The starting design was a nanobody set against the helices and neighbouring strands of an ABM domain-containing protein from Betaproteobacteria. All structures and outcomes here were computed from models of the two proteins together, and none was measured.

Target sequence: MFARVTHVQAKPEKLAEIVALYNDSVLPVLQQLQGFKSTFLLTDPASGKGMSITLWETEADRLAGDSDPALRDPIVAVMPLLAAAPVAQGFDAISLT

Starting nanobody: QLQLVESGGGLVQAGGSLRLSCTASGSTYLMGWFRQGPGKEREFVASIFLPGGVTYYADSVKGRFTISRDNAKNTLYLQMNSLKSEDTAVYYCAAGRYLFSEDEDIHWGKGTRVTVSS

Here is the predicted structure of the unmutated complex.
């Protein structure tokens, strides 16, 4: 499996709204994409720092998902709630259990 | 394969203004400016998320610098006002072609030098 990890810095008062948008708008789009496996959204309410982890079956599926136009509108809705531009990284994902 | 061409750097007195330009050869989702001062690491200056036009600024430039884009020309601008000696740096245009570009996939221009004299 392959992961996209996206680091975000929320405006602290907007964190709950980001979680809601992720669940209501981003997740339904991700679930329709080729090779989507699962996603996690990690948050630290004290700092507004967050991390999304999205798992894909193949590296090609992750790269295609990273540029899919269907994610544009959900992501546009999230961007104003952030205090900084997000930073993304790709990883191999190895299940150790 | 994505090409970025910067221009607009030069010598300017403190308190002055410059406008940097960067033309991209292809489609991009996120564009921005970074700078590297003498003996310093490269630091973030400003970025724009092209769908919707959301902008982000480093604290050191807020209120003085404005990032913008002309979509018809595929050109990114940085308007730099109230320049200070600490703004002296090589300014790099950066672009990600993907909605979630990784650091390794960021395309960089060759840079344009800005020198602010007191």
């Amino acid at each position: 499996m392959f992961a996209r990890v996206t680091h975000v810095q929320a405006k602290p008062e907007k964190l709950a709204e980001i979680v809601a948008l992720y669940n209501d708008s981003v997740l339904p789009v991700l679930q329709q994409l080729q090779g989507f496996k699962s996603t996690f959204l990690l948050t630290d309410p004290a700092s507004g720092k967050g991390m999304s982890i999205t798992l894909w079956e193949t590296e090609a599926d992750r790269l295609a998902g990273d540029s899919d136009p269907a994610l544009r509108d959900p992501i546009v809705a999230v961007m104003p709630l952030l205090a900084a531009a997000p930073v993304a990284q790709g990883f191999d994902a190895i299940s150790l259990t | 394969q994505l090409q970025l061409v910067e221009s607009g750097g030069g010598l300017v007195q403190a308190g002055g203004s410059l406008r940097l330009s960067c033309t991209a050869s292809g489609s991009t989702y996120l564009m921005g400016w970074f700078r590297q001062g003498p003996g310093k690491e490269r630091e973030f200056v400003a970025s724009i998320f092209l769908p919707g036009g959301v902008t982000y600024y480093a604290d050191s430039v807020k209120g003085r610098f404005t990032i913008s884009r002309d979509n018809a020309k595929n050109t990114l601008y940085l308007q730099m006002n109230s320049l200070k000696s600490e703004d002296t740096a090589v300014y790099y245009c950066a672009a990600g072609r993907y909605l979630f570009s990784e650091d390794e996939d960021i395309h960089w221009g060759k840079g344009t030098r800005v020198t602010v004299s007191s």

Numbering runs sequentially along each chain, not by an antibody scheme. Around the binder's CDR2, Phe49, Pro51, Val54 and Tyr56 lay along the target from Arg72 to Ala85. In CDR3, Leu99 and Phe100 made backbone hydrogen bonds with target Asp66, while Glu102 formed a salt bridge with target Arg62.

The first design, F49M, ranked worse than the start. Binder Phe49 had rested on target Ile75, Val76 and Met79, and with methionine the complex could not be placed reliably. This hydrophobic patch may prefer a rigid ring to a flexible chain.

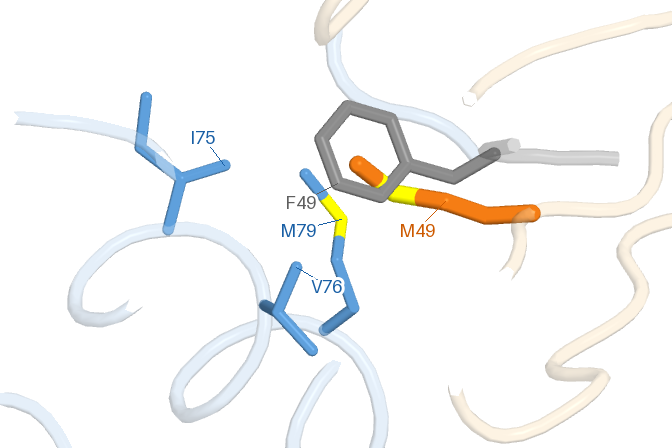
F49M is shown with the old side chain in gray, the new one in orange, and target Ile75, Val76 and Met79 in blue. In every panel, a dashed line is a polar contact in that particular model; some don't hold up in repeat predictions, and the text doesn't count them.

Y29T with F49E came out far behind the start. Binder Tyr29, in CDR1, had only grazed target Ser67 and Arg72, whereas Phe49 had covered the hydrophobic patch. No dependable pose emerged. Putting a charge on that patch was plausibly costly, although neither mutation was tested alone.

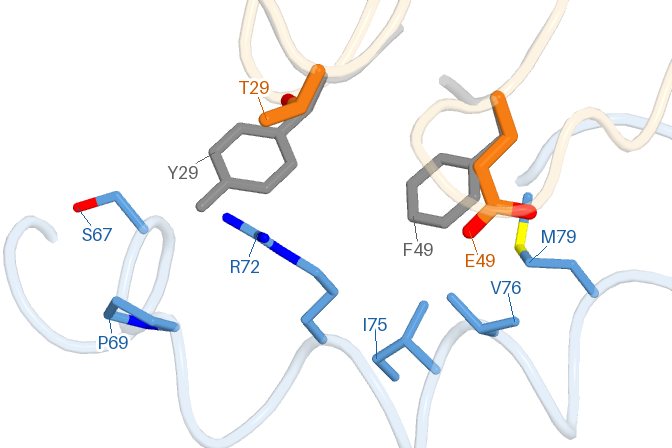
Y29T and F49E are laid onto the earlier pose, near target Ser67, Arg72, Ile75, Val76 and Met79.

Y56W gave a large predicted gain and became the running best. Like the tyrosine, binder Trp56 lay against target Met79 and the Leu82 to Ala85 loop, but its hydrogen bond went to the backbone of Leu82 instead of Met79. The larger indole probably covered this nonpolar surface better. The pose also shifted, bringing binder Tyr98 onto target Arg72 and Ile75, and binder Leu99 onto target Pro86.

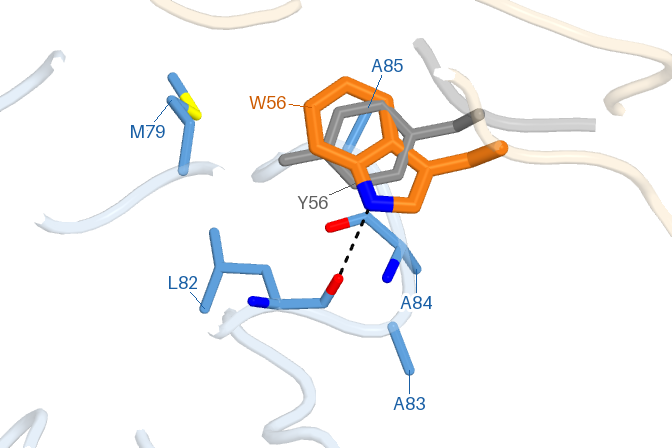
Y56W is shown beside target Met79 and Leu82 to Ala85.

Adding P51Y left the ranking about the same, and it was not kept. In the shifted pose, binder Pro51 touched target Val76. Tyrosine reached Arg72 as well, and binder Asp103 met target Gln89, but the extra contact brought no evident benefit.

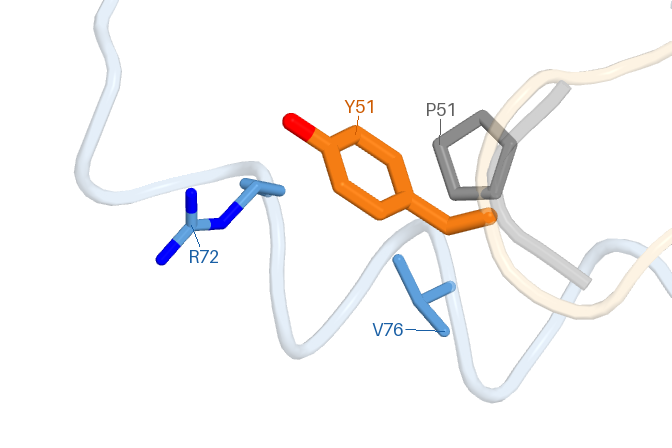
P51Y is shown with target Arg72 and Val76.

Y29F with L99V made a better predicted binder, and both were carried forward. Binder Phe29 stayed against target Arg72 without the tyrosine's hydrogen bond, while Val99 kept the leucine's contacts with target Pro86 and Ala88. Binder Asp103 again picked up target Gln89. These contacts did not clearly explain the gain, and neither mutation could be credited separately.

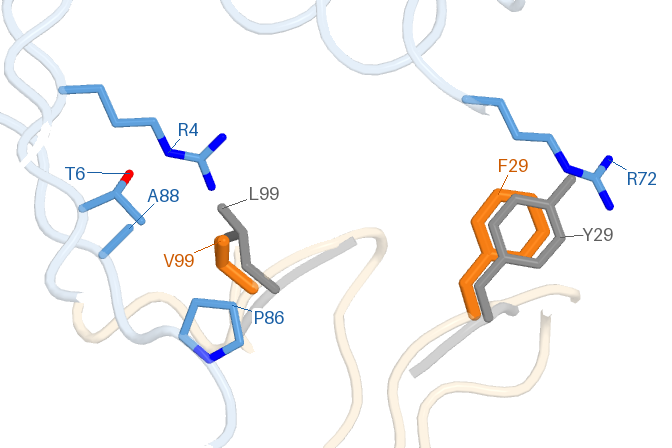
Y29F and L99V appear with target Arg4, Thr6, Arg72, Pro86 and Ala88.

W56Y with S101T ranked far worse than the running best. Binder Ser101 had only brushed target Arg4 and Ala88, while Trp56 had covered the target's Leu82 to Ala85 loop. The new pose was too uncertain to read, but the earlier Y56W result made losing the indole the likelier cause.

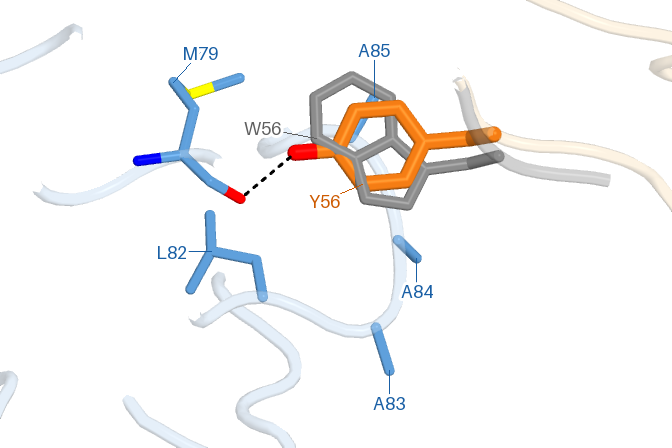
W56Y is shown near target Met79 and Leu82 to Ala85.

P51Y, now on the background containing Phe29 and Val99, came out level in the prediction. The binder's tyrosine kept the proline's contact with target Val76 and both touched and hydrogen-bonded to Arg72. That bond may have done little more than replace bonds to water. Proline stayed.

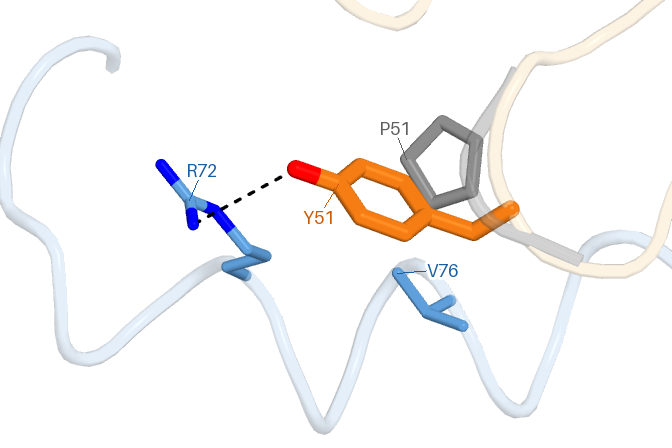
P51Y appears beside target Arg72 and Val76.

Y98T was far less likely to bind, by the model. Binder Tyr98 had leaned on target Ile75, whereas threonine found no consistent partner, and binder Phe29 also lost target Arg72. The short side chain presumably could not reach across to the helix.

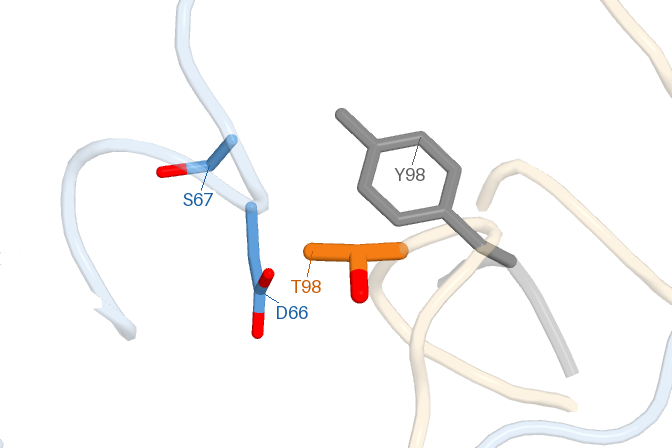
Y98T is shown near target Asp66 and Ser67, with the old binder laid onto the new pose.

Combining Y98L with D105V produced a large predicted loss. It removed both the binder's ring against target Ile75 and the salt bridges from binder Asp105 to target Arg4 and Arg62, leaving no trustworthy pose. Any relief of repulsion between Asp105 and target Asp66 apparently did not compensate. Either mutation could have been responsible.

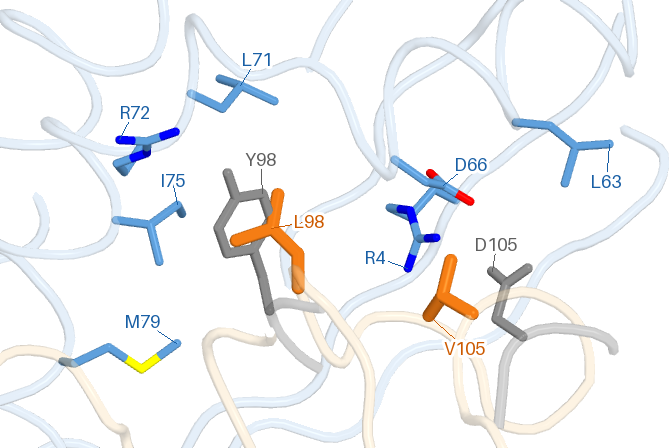
Y98L and D105V are shown with target residues including Arg4, Asp66, Arg72 and Ile75.

P51Y with V54Y fell far behind the running best. Binder Tyr51 again added target Arg72, and Tyr54 touched target Met79 and Pro80 just as valine had. Since P51Y alone was neutral on this background, the loss pointed to V54Y or the pairing. The site may suit a compact side chain, though the contacts showed no clear defect.

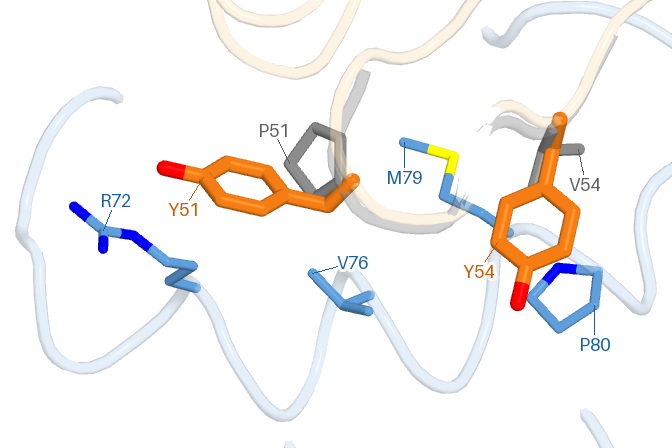
P51Y and V54Y appear with target Arg72, Val76, Met79 and Pro80.

F29E made no real difference to the ranking and was not adopted. Binder Glu29 still lay against target Arg72 and added a salt bridge to it. The charge pairing perhaps only offset the lost ring and the cost of shedding water.

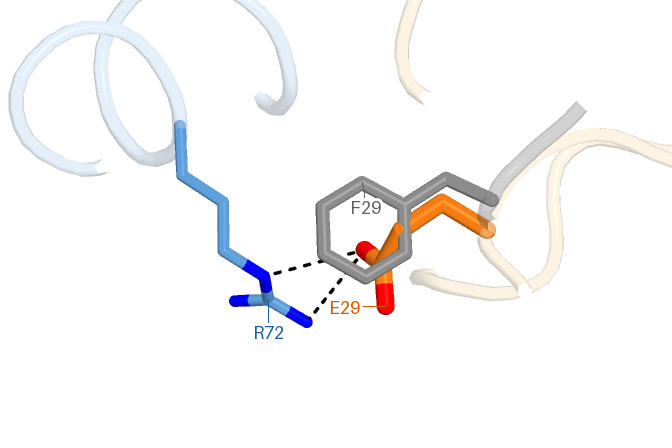
F29E is shown beside target Arg72.

With F100M, the design was a far poorer predicted binder. Binder Met100 preserved the backbone hydrogen bonds to target Pro86 and Ala88 but lost the phenylalanine's contact with Ala85. This suggested that backbone pairing was not enough, and that the ring helped seat CDR3.

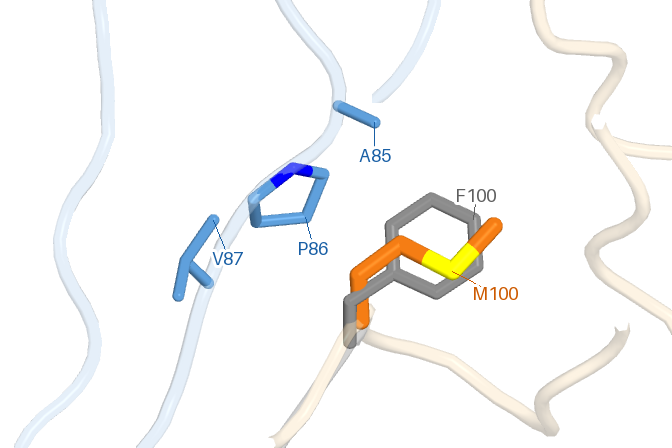
F100M is shown with target Ala85, Pro86 and Val87.

W56D ranked far worse. The binder's indole had spanned target Met79 and Leu82 to Ala85, and with aspartate the model found no convincing arrangement. A small carboxylate seemed a poor match, since it could neither cover that nonpolar surface nor donate a hydrogen bond to its backbone.

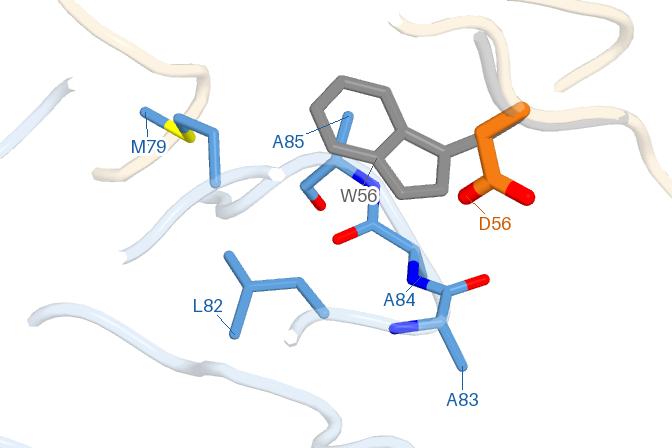
W56D is laid onto the earlier pose beside target Met79 and Leu82 to Ala85.

L30K with W56Y brought a large predicted loss. Binder Leu30 had just skimmed target Pro86, and lysine held no stable contact. Binder Tyr56 moved its hydrogen bond from target Leu82 back to the Met79 backbone. The pose shifted too, separating binder Phe49, Tyr98 and Val99 from target Val76, Ile75 and Pro86, respectively. This fitted a role for Trp56 in setting the pose, although L30K may have contributed.

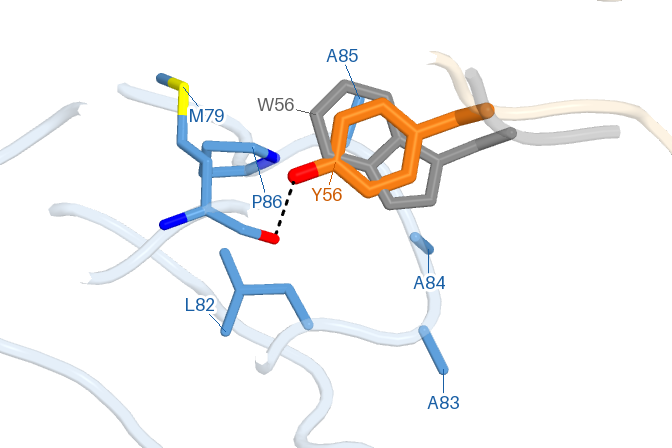
W56Y appears with target Met79 and Leu82 to Pro86.

P51Y with V99F came out ahead and became the running best. Binder Tyr51 touched target Arg72 as well as Val76, while Phe99 retained target Pro86 and Ala88 and extended to Arg4 and Asp66. Nearby, binder Arg97 and Tyr98 met target Ser67, and Tyr98 gained a hydrogen bond to the target's Asp68 backbone. With P51Y neutral alone, the longer reach of Phe99 was the likely source, possibly with help from Tyr51.

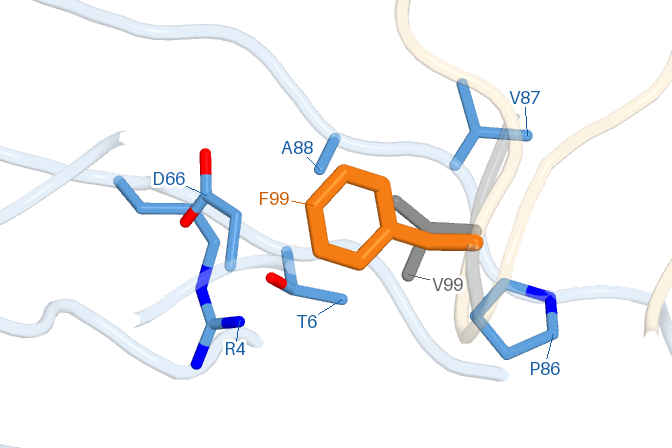
V99F is shown among target Arg4, Thr6, Asp66 and Pro86 to Ala88.

Y98Q made binding far less likely in the prediction. Binder Tyr98 had nestled among target Ser67, Asp68, Leu71, Arg72 and Ile75, hydrogen-bonding to the backbones of Asp68 and Arg72. Glutamine kept only Ile75 and bonded to the target's Asp66 backbone, apparently a poor substitute for the ring's broad contact.

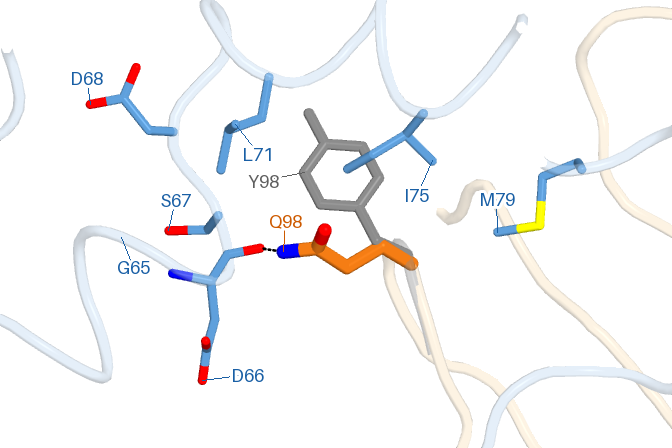
Y98Q appears with target residues including Asp66, Ser67, Asp68, Leu71 and Ile75.

Y98I also ranked far below the running best. Binder Ile98 touched only target Ile75 and made none of the tyrosine's hydrogen bonds, so hydrophobicity alone seemed insufficient here.

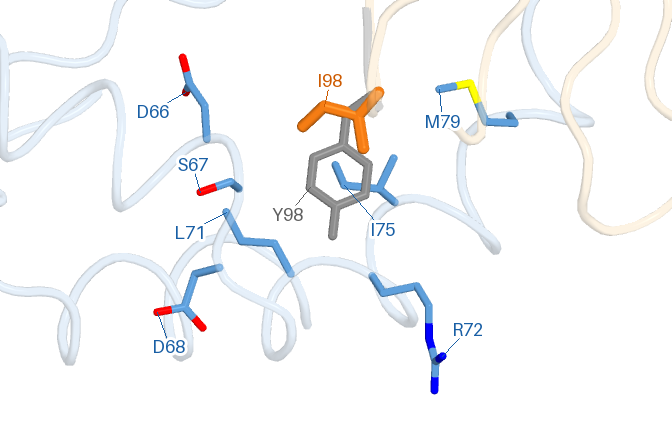
Y98I is shown with target residues including Ser67, Asp68, Leu71, Arg72 and Ile75.

The best design overall carried Y29F, P51Y, Y56W and L99F, the last by way of valine. It ranked far better than the start, with a confidently predicted interface.

Final nanobody: QLQLVESGGGLVQAGGSLRLSCTASGSTFLMGWFRQGPGKEREFVASIFLYGGVTWYADSVKGRFTISRDNAKNTLYLQMNSLKSEDTAVYYCAAGRYFFSEDEDIHWGKGTRVTVSS

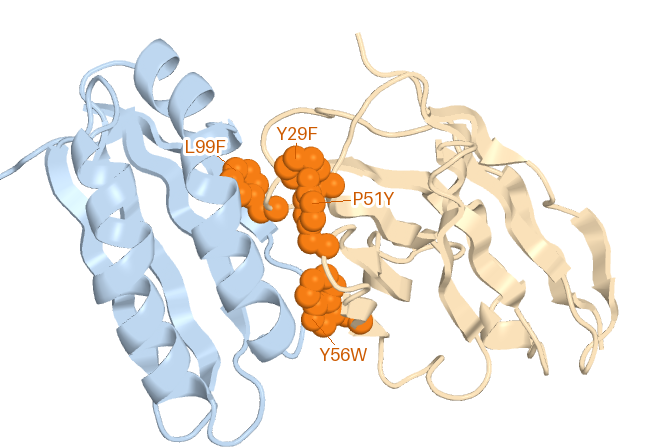
The whole final complex shows the target in pale blue and the binder in pale orange, with side chains that differ from the start as orange spheres.

For this target, the predictions favored aromatic side chains at the main contact points. Binder Trp56 suited target Met79 and the Leu82 to Ala85 loop, Phe49 suited target Val76 and Met79, and Tyr98 supplied both a ring and hydrogen bonds between target Ser67 and Ile75. Further along CDR3, Phe99 reached target Arg4 and Asp66, Phe100 covered target Ala85, and the backbones of Phe100 and Glu102 paired with the target around Pro86 and Ala88.

Binder positions 29 and 51 were more tolerant, and adding a salt bridge or hydrogen bond from them to target Arg72 brought no predicted gain. The predictions argued against replacing the rings at binder positions 49, 56, 98 and 100 with smaller, flexible or acidic side chains. More tentatively, because the evidence came from paired mutations, they favored keeping binder Val54 compact and leaving Asp105 in place.